Designing a minibinder against a cupin domain

The target is a bacterial cupin type-2 domain-containing protein.

Target sequence: MPDLKPPALDPASLPVKKGSDYPEPFKADVAGRERRALGDALGLKNFGVNLTRLPPGNASSQRHWHHRQDEFVYIVEGEVVLVTDAGEQVLTAGMVAGFPAGTGDGHHLINRSDKDVIYFEIGDRSANDEVDYPDIDMLVRWIDGEEKFVHKDGTPYPGQE

Starting binder sequence: GEDPFDALIRSPNVTPEEKELLRQLQKNPKDKAAYKQLRRLVKRQEENPGEYPVFTDADRAAIAQVYEELQRALSSDPW

This is the structural model for those sequences.
């Protein structure tokens, strides 16, 4: 294995975060998702870059849109279904999707194939972002300087204090 | 401009406890517990001008910049 030095790294050297921090019951759809935080490991401050492995049957996230942060996805390997308000599109290696902030068009990726999907996801780090989840009773809001999952009526999910 | 962390660490109106948290957060901006404590102490100081030094306009601008930086670090896509 190459022994790389900053500003380079081998993603295989990084820890994997499996699943999500979602409140129950929203963890199951993403339970197998494996994410390596490349941007953080490289010291990037203005945007995040994740390398994500998505096993069969898993979603990239609950379907969502950001108020302030742009998102971009590049498919490295496999076949994944992009879901938006307009419907479903199949993406394969080399294809991209971009999600400008503020559109209200909820999106996510679903691996309905029998093989792993690998993709980069890039998101800007605009402060005070808010996230809406059209299909479920969940939002992300900044409450007293802290990012929290809340019900659509604004009350917090338990266990986030 | 000057690094807002350095500006606050040098400010005579920032308490020693706040300066220690600022140094900690400058080194580790993903330390959520330290971020929460800094916010608590700053709020207490703003609400109690008879008990704590009063922040200048320059201090408040630097605090806002520090908070923006820390919020960016803490919002690294936990979704």
């Amino acid at each position: 294995m190459p022994d790389l030095k900053p500003p380079a790294l081998d993603p295989a050297s990084l820890p994997v975060k499996k699943g999500s921090d979602y409140p129950e019951p929203f963890k199951a759809d993403v339970a197998g998702r494996e994410r390596r935080a490349l941007g953080d490991a490289l010291g990037l401050k203005n945007f995040g870059v994740n390398l994500t492995r998505l096993p069969p049957g898993n979603a990239s996230s609950q379907r969502h849109w950001h108020h302030r942060q742009d998102e971009f996805v590049y498919i490295v390997e496999g076949e994944v279904v992009l879901v938006t308000d307009a419907g479903e599109q199949v993406l394969t290696a080399g294809m991209v999707a971009g999600f400008p902030a503020g559109t209200g068009d909820g999106h996510h990726l679903i691996n309905r194939s029998d093989k792993d999907v690998i993709y980069f996801e890039i998101g800007d780090r605009s402060a005070n972002d808010e996230v809406d989840y059209p299909d479920i009773d969940m939002l992300v809001r900044w409450i007293d300087g802290e990012e929290k999952f809340v019900h659509k009526d604004g009350t917090p999910y338990p266990g986030q204090e | 401009g000057e690094d807002p962390f350095d500006a606050l660490i040098r400010s005579p109106n920032v308490t020693p406890e706040e300066k220690e948290l600022l140094r900690q957060l400058q080194k580790n901006p993903k330390d959520k517990a330290a971020y929460k404590q800094l916010r608590r102490l700053v709020k207490r100081q703003e609400e109690n001008p008879g008990e704590y030094p009063v922040f200048t306009d320059a201090d408040r601008a630097a605090i806002a910049q520090v908070y923006e930086e820390l919020q960016r670090a803490l919002s690294s896509d936990p979704w």

All structures and outcomes here are computed, not measured, and each effect comes from comparing predicted interfaces.

Problem 1. What does the substitution R72L, in the binder's fourth helix, do to predicted affinity?

Solution. Predicted affinity is lower, so the parent sequence, the best design so far, stays as it is. Binder Arg72 lies against target Arg125 and hydrogen-bonds to its backbone. A leucine side chain cannot make that bond, which may explain the loss, though the variant cannot be placed reliably on the target.

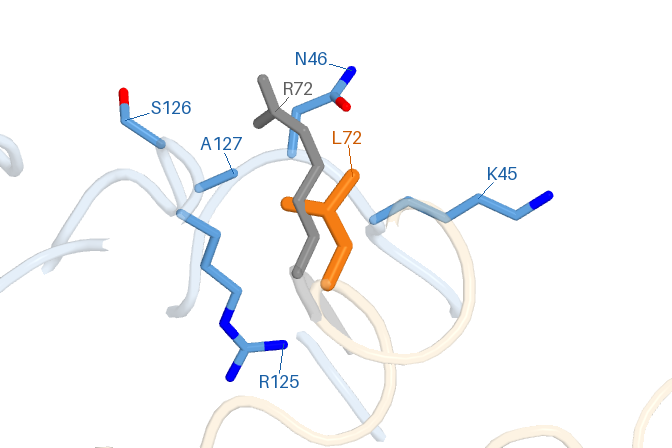
R72L near target Lys45, Asn46 and Arg125, with the old side chain gray, the new one orange and target residues blue. The close-ups each come from a single predicted structure, whose polar contacts are dashed; a bond that most other predictions lack is treated as absent in the text.

Problem 2. How does the binder fare with Y35K in its third helix?

Solution. It has lower predicted affinity, and Tyr35 stays. This tyrosine rests on target Gly145 and hydrogen-bonds to its backbone. Glycine leaves the backbone exposed, which probably suits a flat ring better than a flexible lysine. The variant's own contacts are uncertain.

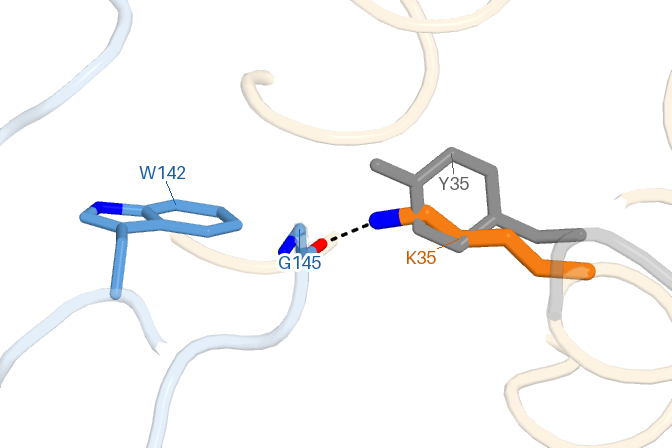
Y35K with target Trp142 and Gly145.

Problem 3. One turn along that helix, R39E reverses a charge. What follows?

Solution. Predicted affinity falls, and the substitution is dropped. Binder Arg39 touches target Gly145, which sits between Asp144 and Glu146. The new complex is not modelled with confidence, but those acidic neighbours would plausibly repel a glutamate.

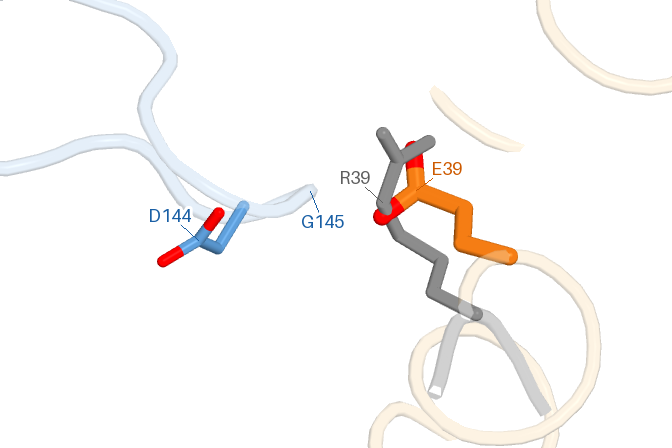
R39E with target Asp144 and Gly145.

Problem 4. What happens when Q71E and L74P enter the fourth helix together?

Solution. The pair lowers predicted affinity and is discarded. In the parent sequence, Gln71 leans on target Trp142, while Leu74 only grazes target Glu147. Proline could disrupt the helix, and glutamate adds negative charge near an acidic stretch of the target. With two substitutions and no dependable model, neither can be singled out.

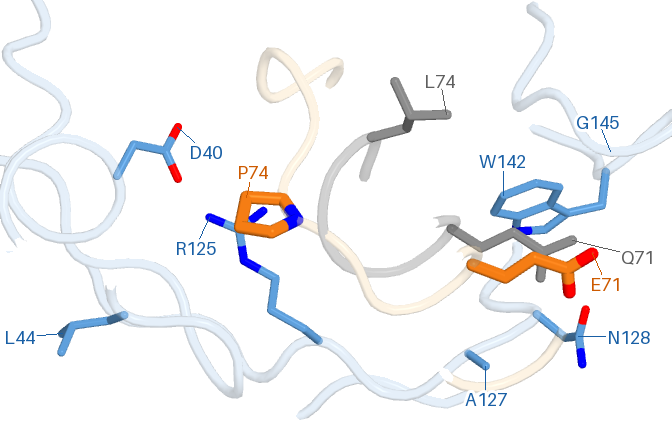
Q71E and L74P with target residues including Arg125, Trp142 and Gly145.

Problem 5. W79T shrinks the last residue of the binder's tail. Does it matter?

Solution. Predicted affinity is about the same, and the parent sequence stands. Binder Trp79 contacts target His66, and its backbone hydrogen-bonds to target Arg33 and Arg35. Thr79 instead contacts target His64, with backbone bonds to target Tyr22 and Arg33. Binder Asp77 gains a salt bridge to target Arg35 but approaches the like-charged Glu121. The tail seems to trade one set of contacts for a comparable one.

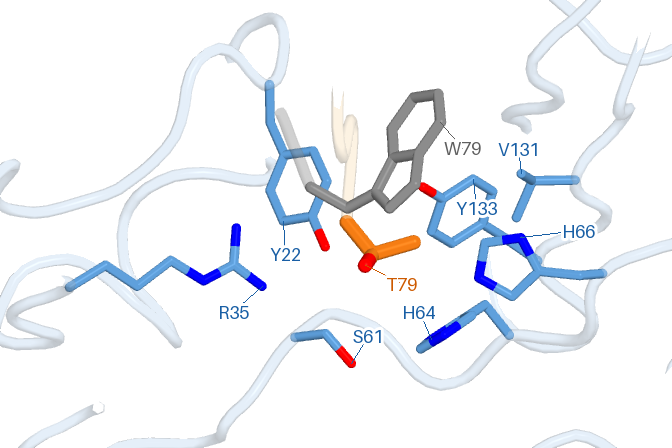
W79T with target residues including Tyr22, Arg35, His64 and His66.

Problem 6. What comes of pairing K36R, in the third helix, with S76Y in the tail?

Solution. There is little change in predicted affinity, and neither is adopted. Binder Arg36 preserves lysine's packing and salt bridge with target Glu146 and adds hydrogen bonds to the backbone of target Gln160 and Glu161. It also nears the target's positive Lys148, which may offset those gains. Binder Tyr76 merely brushes the target, where serine had no lasting contact.

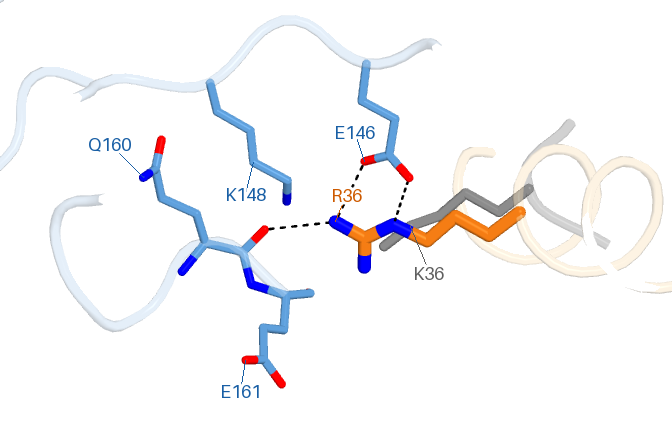
K36R with target Glu146, Lys148, Gln160 and Glu161.

Problem 7. This trial combines Q71S in the fourth helix with P78E in the tail. What is the effect?

Solution. Predicted affinity holds roughly level, so the parent sequence is retained. The substitutions replace the glutamine lying against target Trp142 and a proline that skims target Glu147. The variant's placement is uncertain, so contacts cannot explain why this is tolerated.

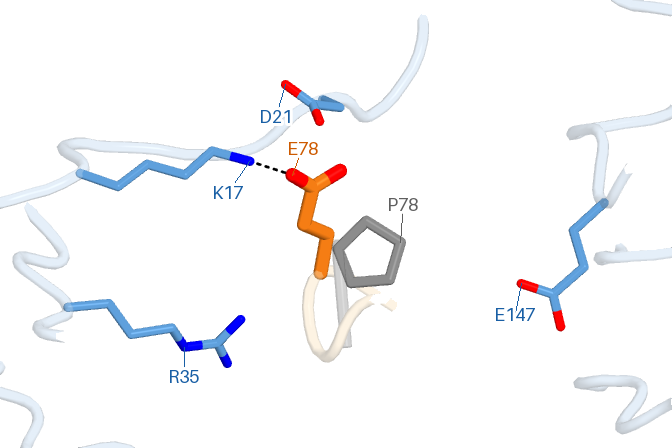
P78E with target Lys17, Asp21, Arg35 and Glu147.

Problem 8. R39V puts a small, uncharged side chain in the third helix. How does it compare?

Solution. It leaves predicted affinity essentially unchanged and is not kept. No reliable model shows whether valine takes over arginine's contact with target Gly145. Still, the result suggests that R39E suffers more from adding a negative charge than from removing a positive one.

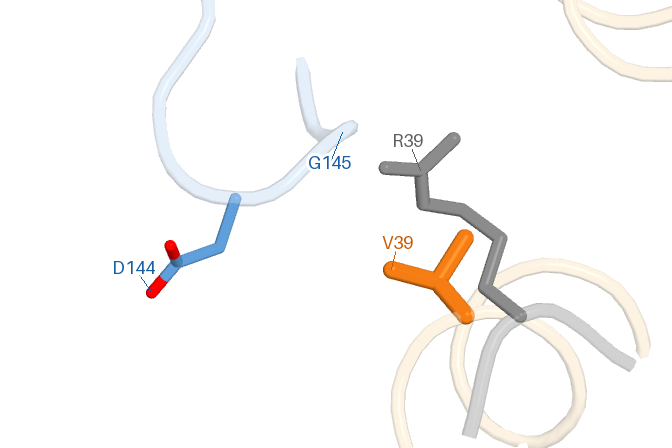
R39V with target Asp144 and Gly145.

Problem 9. What does an aromatic ring do in the fourth helix, as R72Y?

Solution. Predicted affinity is lower, and the binder keeps Arg72. Like leucine, tyrosine yields no trustworthy bound arrangement. Bulk alone apparently cannot replace arginine, whose reach and hydrogen-bond donors may suit the backbone of target Arg125.

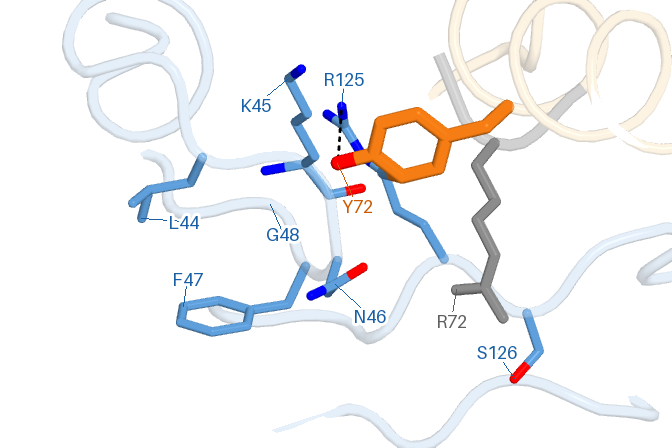
R72Y with target residues including Lys45, Asn46 and Arg125.

Problem 10. K36R now comes with S75Y, where the fourth helix meets the tail. Which way does the prediction go?

Solution. Predicted affinity is higher, and both enter the parent sequence. Binder Ser75 hardly reaches the target, whereas Tyr75 lies against target Trp142, Glu146 and Glu147 and hydrogen-bonds to Glu146. Binder Arg36 maintains the salt bridge to that same glutamate. Binder Gln71 and Ser76 gain hydrogen bonds to target Gly145 and Arg125 respectively, while binder Asp77 loses one to target Arg35. The new contacts make tyrosine a plausible contributor, but neither substitution is tested alone.

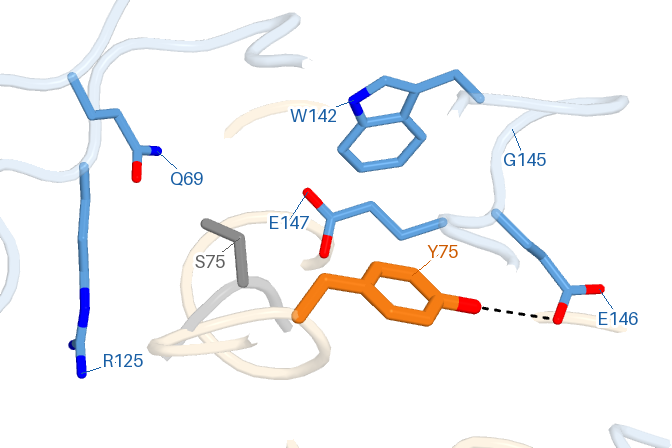
S75Y with target residues including Trp142, Glu146 and Glu147.

Problem 11. Back in the third helix, what does R39Y do?

Solution. It raises predicted affinity and is carried forward. In the parent sequence, Arg39 touches target Gly145 and hydrogen-bonds to the backbone of target Asp144. Tyr39 covers both residues and bonds to the backbone of Gly145, so a ring seems to fit this turn well. Binder Tyr35 also settles against that glycine, and binder Arg36 and Lys43 gain salt bridges to target Glu161 and Asp144, although binder Gln71 loses its hydrogen bond.

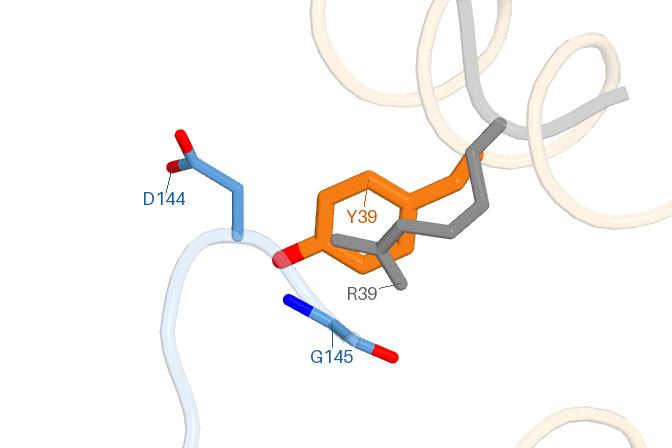
R39Y with target Asp144 and Gly145.

Problem 12. Y39G removes that side chain altogether. What is the result?

Solution. Predicted affinity is far lower, so Tyr39 remains. Glycine makes no steady contact with the target, and the effects spread: binder Tyr75 loses its packing with target Trp142 and its bond to Glu146, shifting toward target Gln69 and Arg125, while binder Glu68 leaves target Ala127. The ring may help seat the whole binder, and glycine may also loosen the helix.

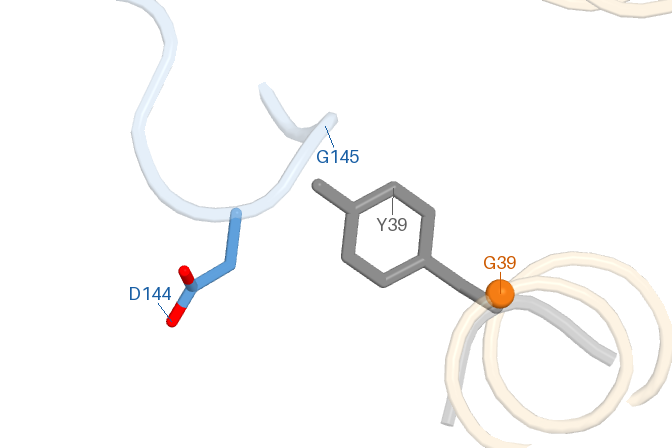
Y39G with target Asp144 and Gly145.

Problem 13. How do E18M in the second helix and P78I and W79D in the tail fare together?

Solution. The trio gives higher predicted affinity, and all three are kept. Binder Trp79 lies against target His64, His66 and Glu121, with a backbone bond to Arg33. Asp79 instead forms salt bridges with target Arg33 and Arg35, touches Ser61 and His64, and hydrogen-bonds through its backbone to target Tyr22, His64 and Tyr133. Binder Ile78 retains proline's contacts with target Val140, Glu147 and Phe149 and adds a backbone bond to target His66.

These gains presumably outweigh bringing binder Asp79 near target Glu121 and binder Asp77 near target Asp40. Binder position 18 has no steady contact before or after, so the tail is the likelier source, but individual contributions cannot be separated.

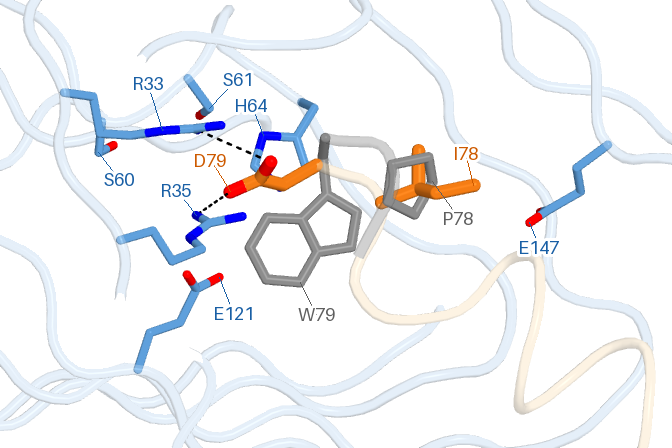
W79D and P78I with target residues including Arg33, Arg35, His64 and Glu147.

Problem 14. Y67I swaps a ring for a branched side chain in the fourth helix. Does anything change?

Solution. Predicted affinity rises, and Ile67 joins the parent sequence. The contacts do not explain it: neither residue steadily touches the target, and binder Lys43 loses its salt bridge to target Asp144. An effect on the binder's own packing is one possibility.

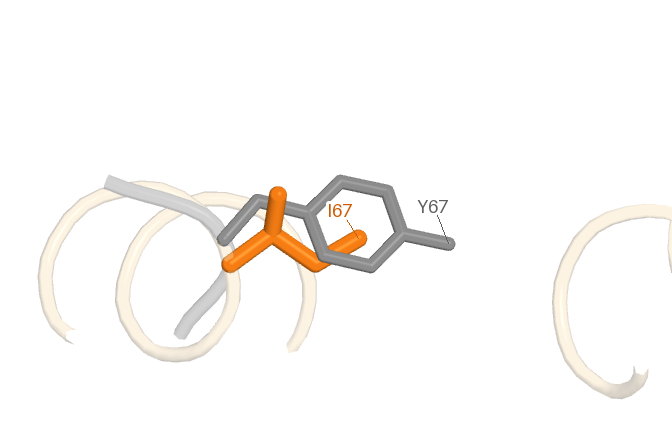
Y67I, with no target residue close enough to be drawn.

Problem 15. What happens with Y35E in the third helix?

Solution. Predicted affinity drops sharply, and the substitution is rejected. The binder gives up the ring that covers and hydrogen-bonds to target Gly145, and no convincing complex emerges. Since lysine also does poorly here, losing the tyrosine is the likely common cause, perhaps compounded by repulsion from target Glu146.

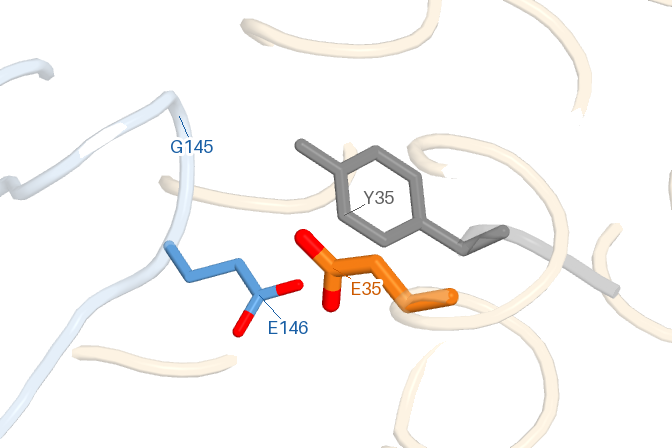
Y35E with target Gly145 and Glu146.

Problem 16. What is the effect of G1S, at the binder's N-terminus, together with S76A in the tail?

Solution. Predicted affinity barely moves, and neither is taken up. Binder position 1 makes no lasting contact in either form. Binder Ala76 still rests against target Arg125 but lacks serine's hydrogen bond to it, suggesting that this bond is dispensable.

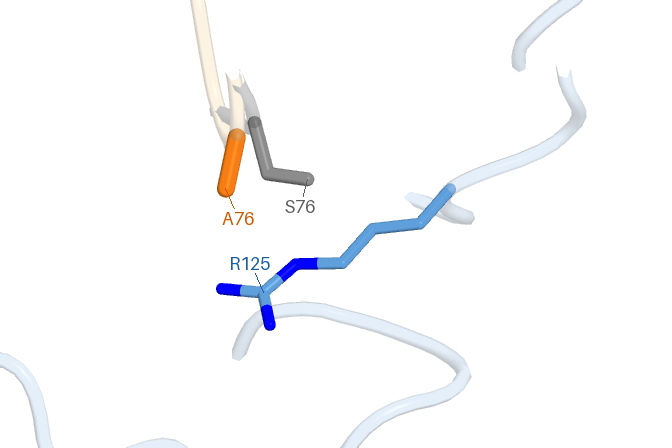
S76A with target Arg125.

The best design is the parent sequence from trial 14. It carries E18M, K36R, R39Y, Y67I, S75Y, P78I and W79D, and its predicted affinity is far higher than that of the starting binder.

Final binder sequence: GEDPFDALIRSPNVTPEMKELLRQLQKNPKDKAAYRQLYRLVKRQEENPGEYPVFTDADRAAIAQVIEELQRALYSDID

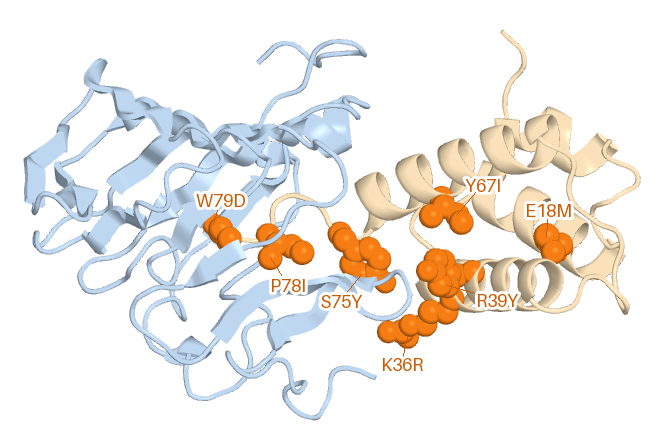
The final complex, with the target pale blue, the binder pale orange and side chains that differ from the start as orange spheres.

The predictions favor a binder that surrounds the target's stretch from Trp142 to Glu147 with rings able to pack and hydrogen-bond. Tyrosines at binder positions 35 and 39 cover target Gly145, and another at 75 joins binder Gln71 against target Trp142. Positive side chains at binder positions 30 and 36 pair with target Asp40 and Glu146, and arginine is preferred at 72, beside target Arg125. The favored tail has a hydrophobic residue at 78 against target Val140 and an acidic one at 79 facing target Arg33 and Arg35. Away from the interface, isoleucine is preferred to tyrosine at binder position 67.

Within the binder, the predictions argue against lysine or glutamate at 35, glutamate or glycine at 39, leucine or tyrosine at 72, and glutamate at 71 combined with proline at 74.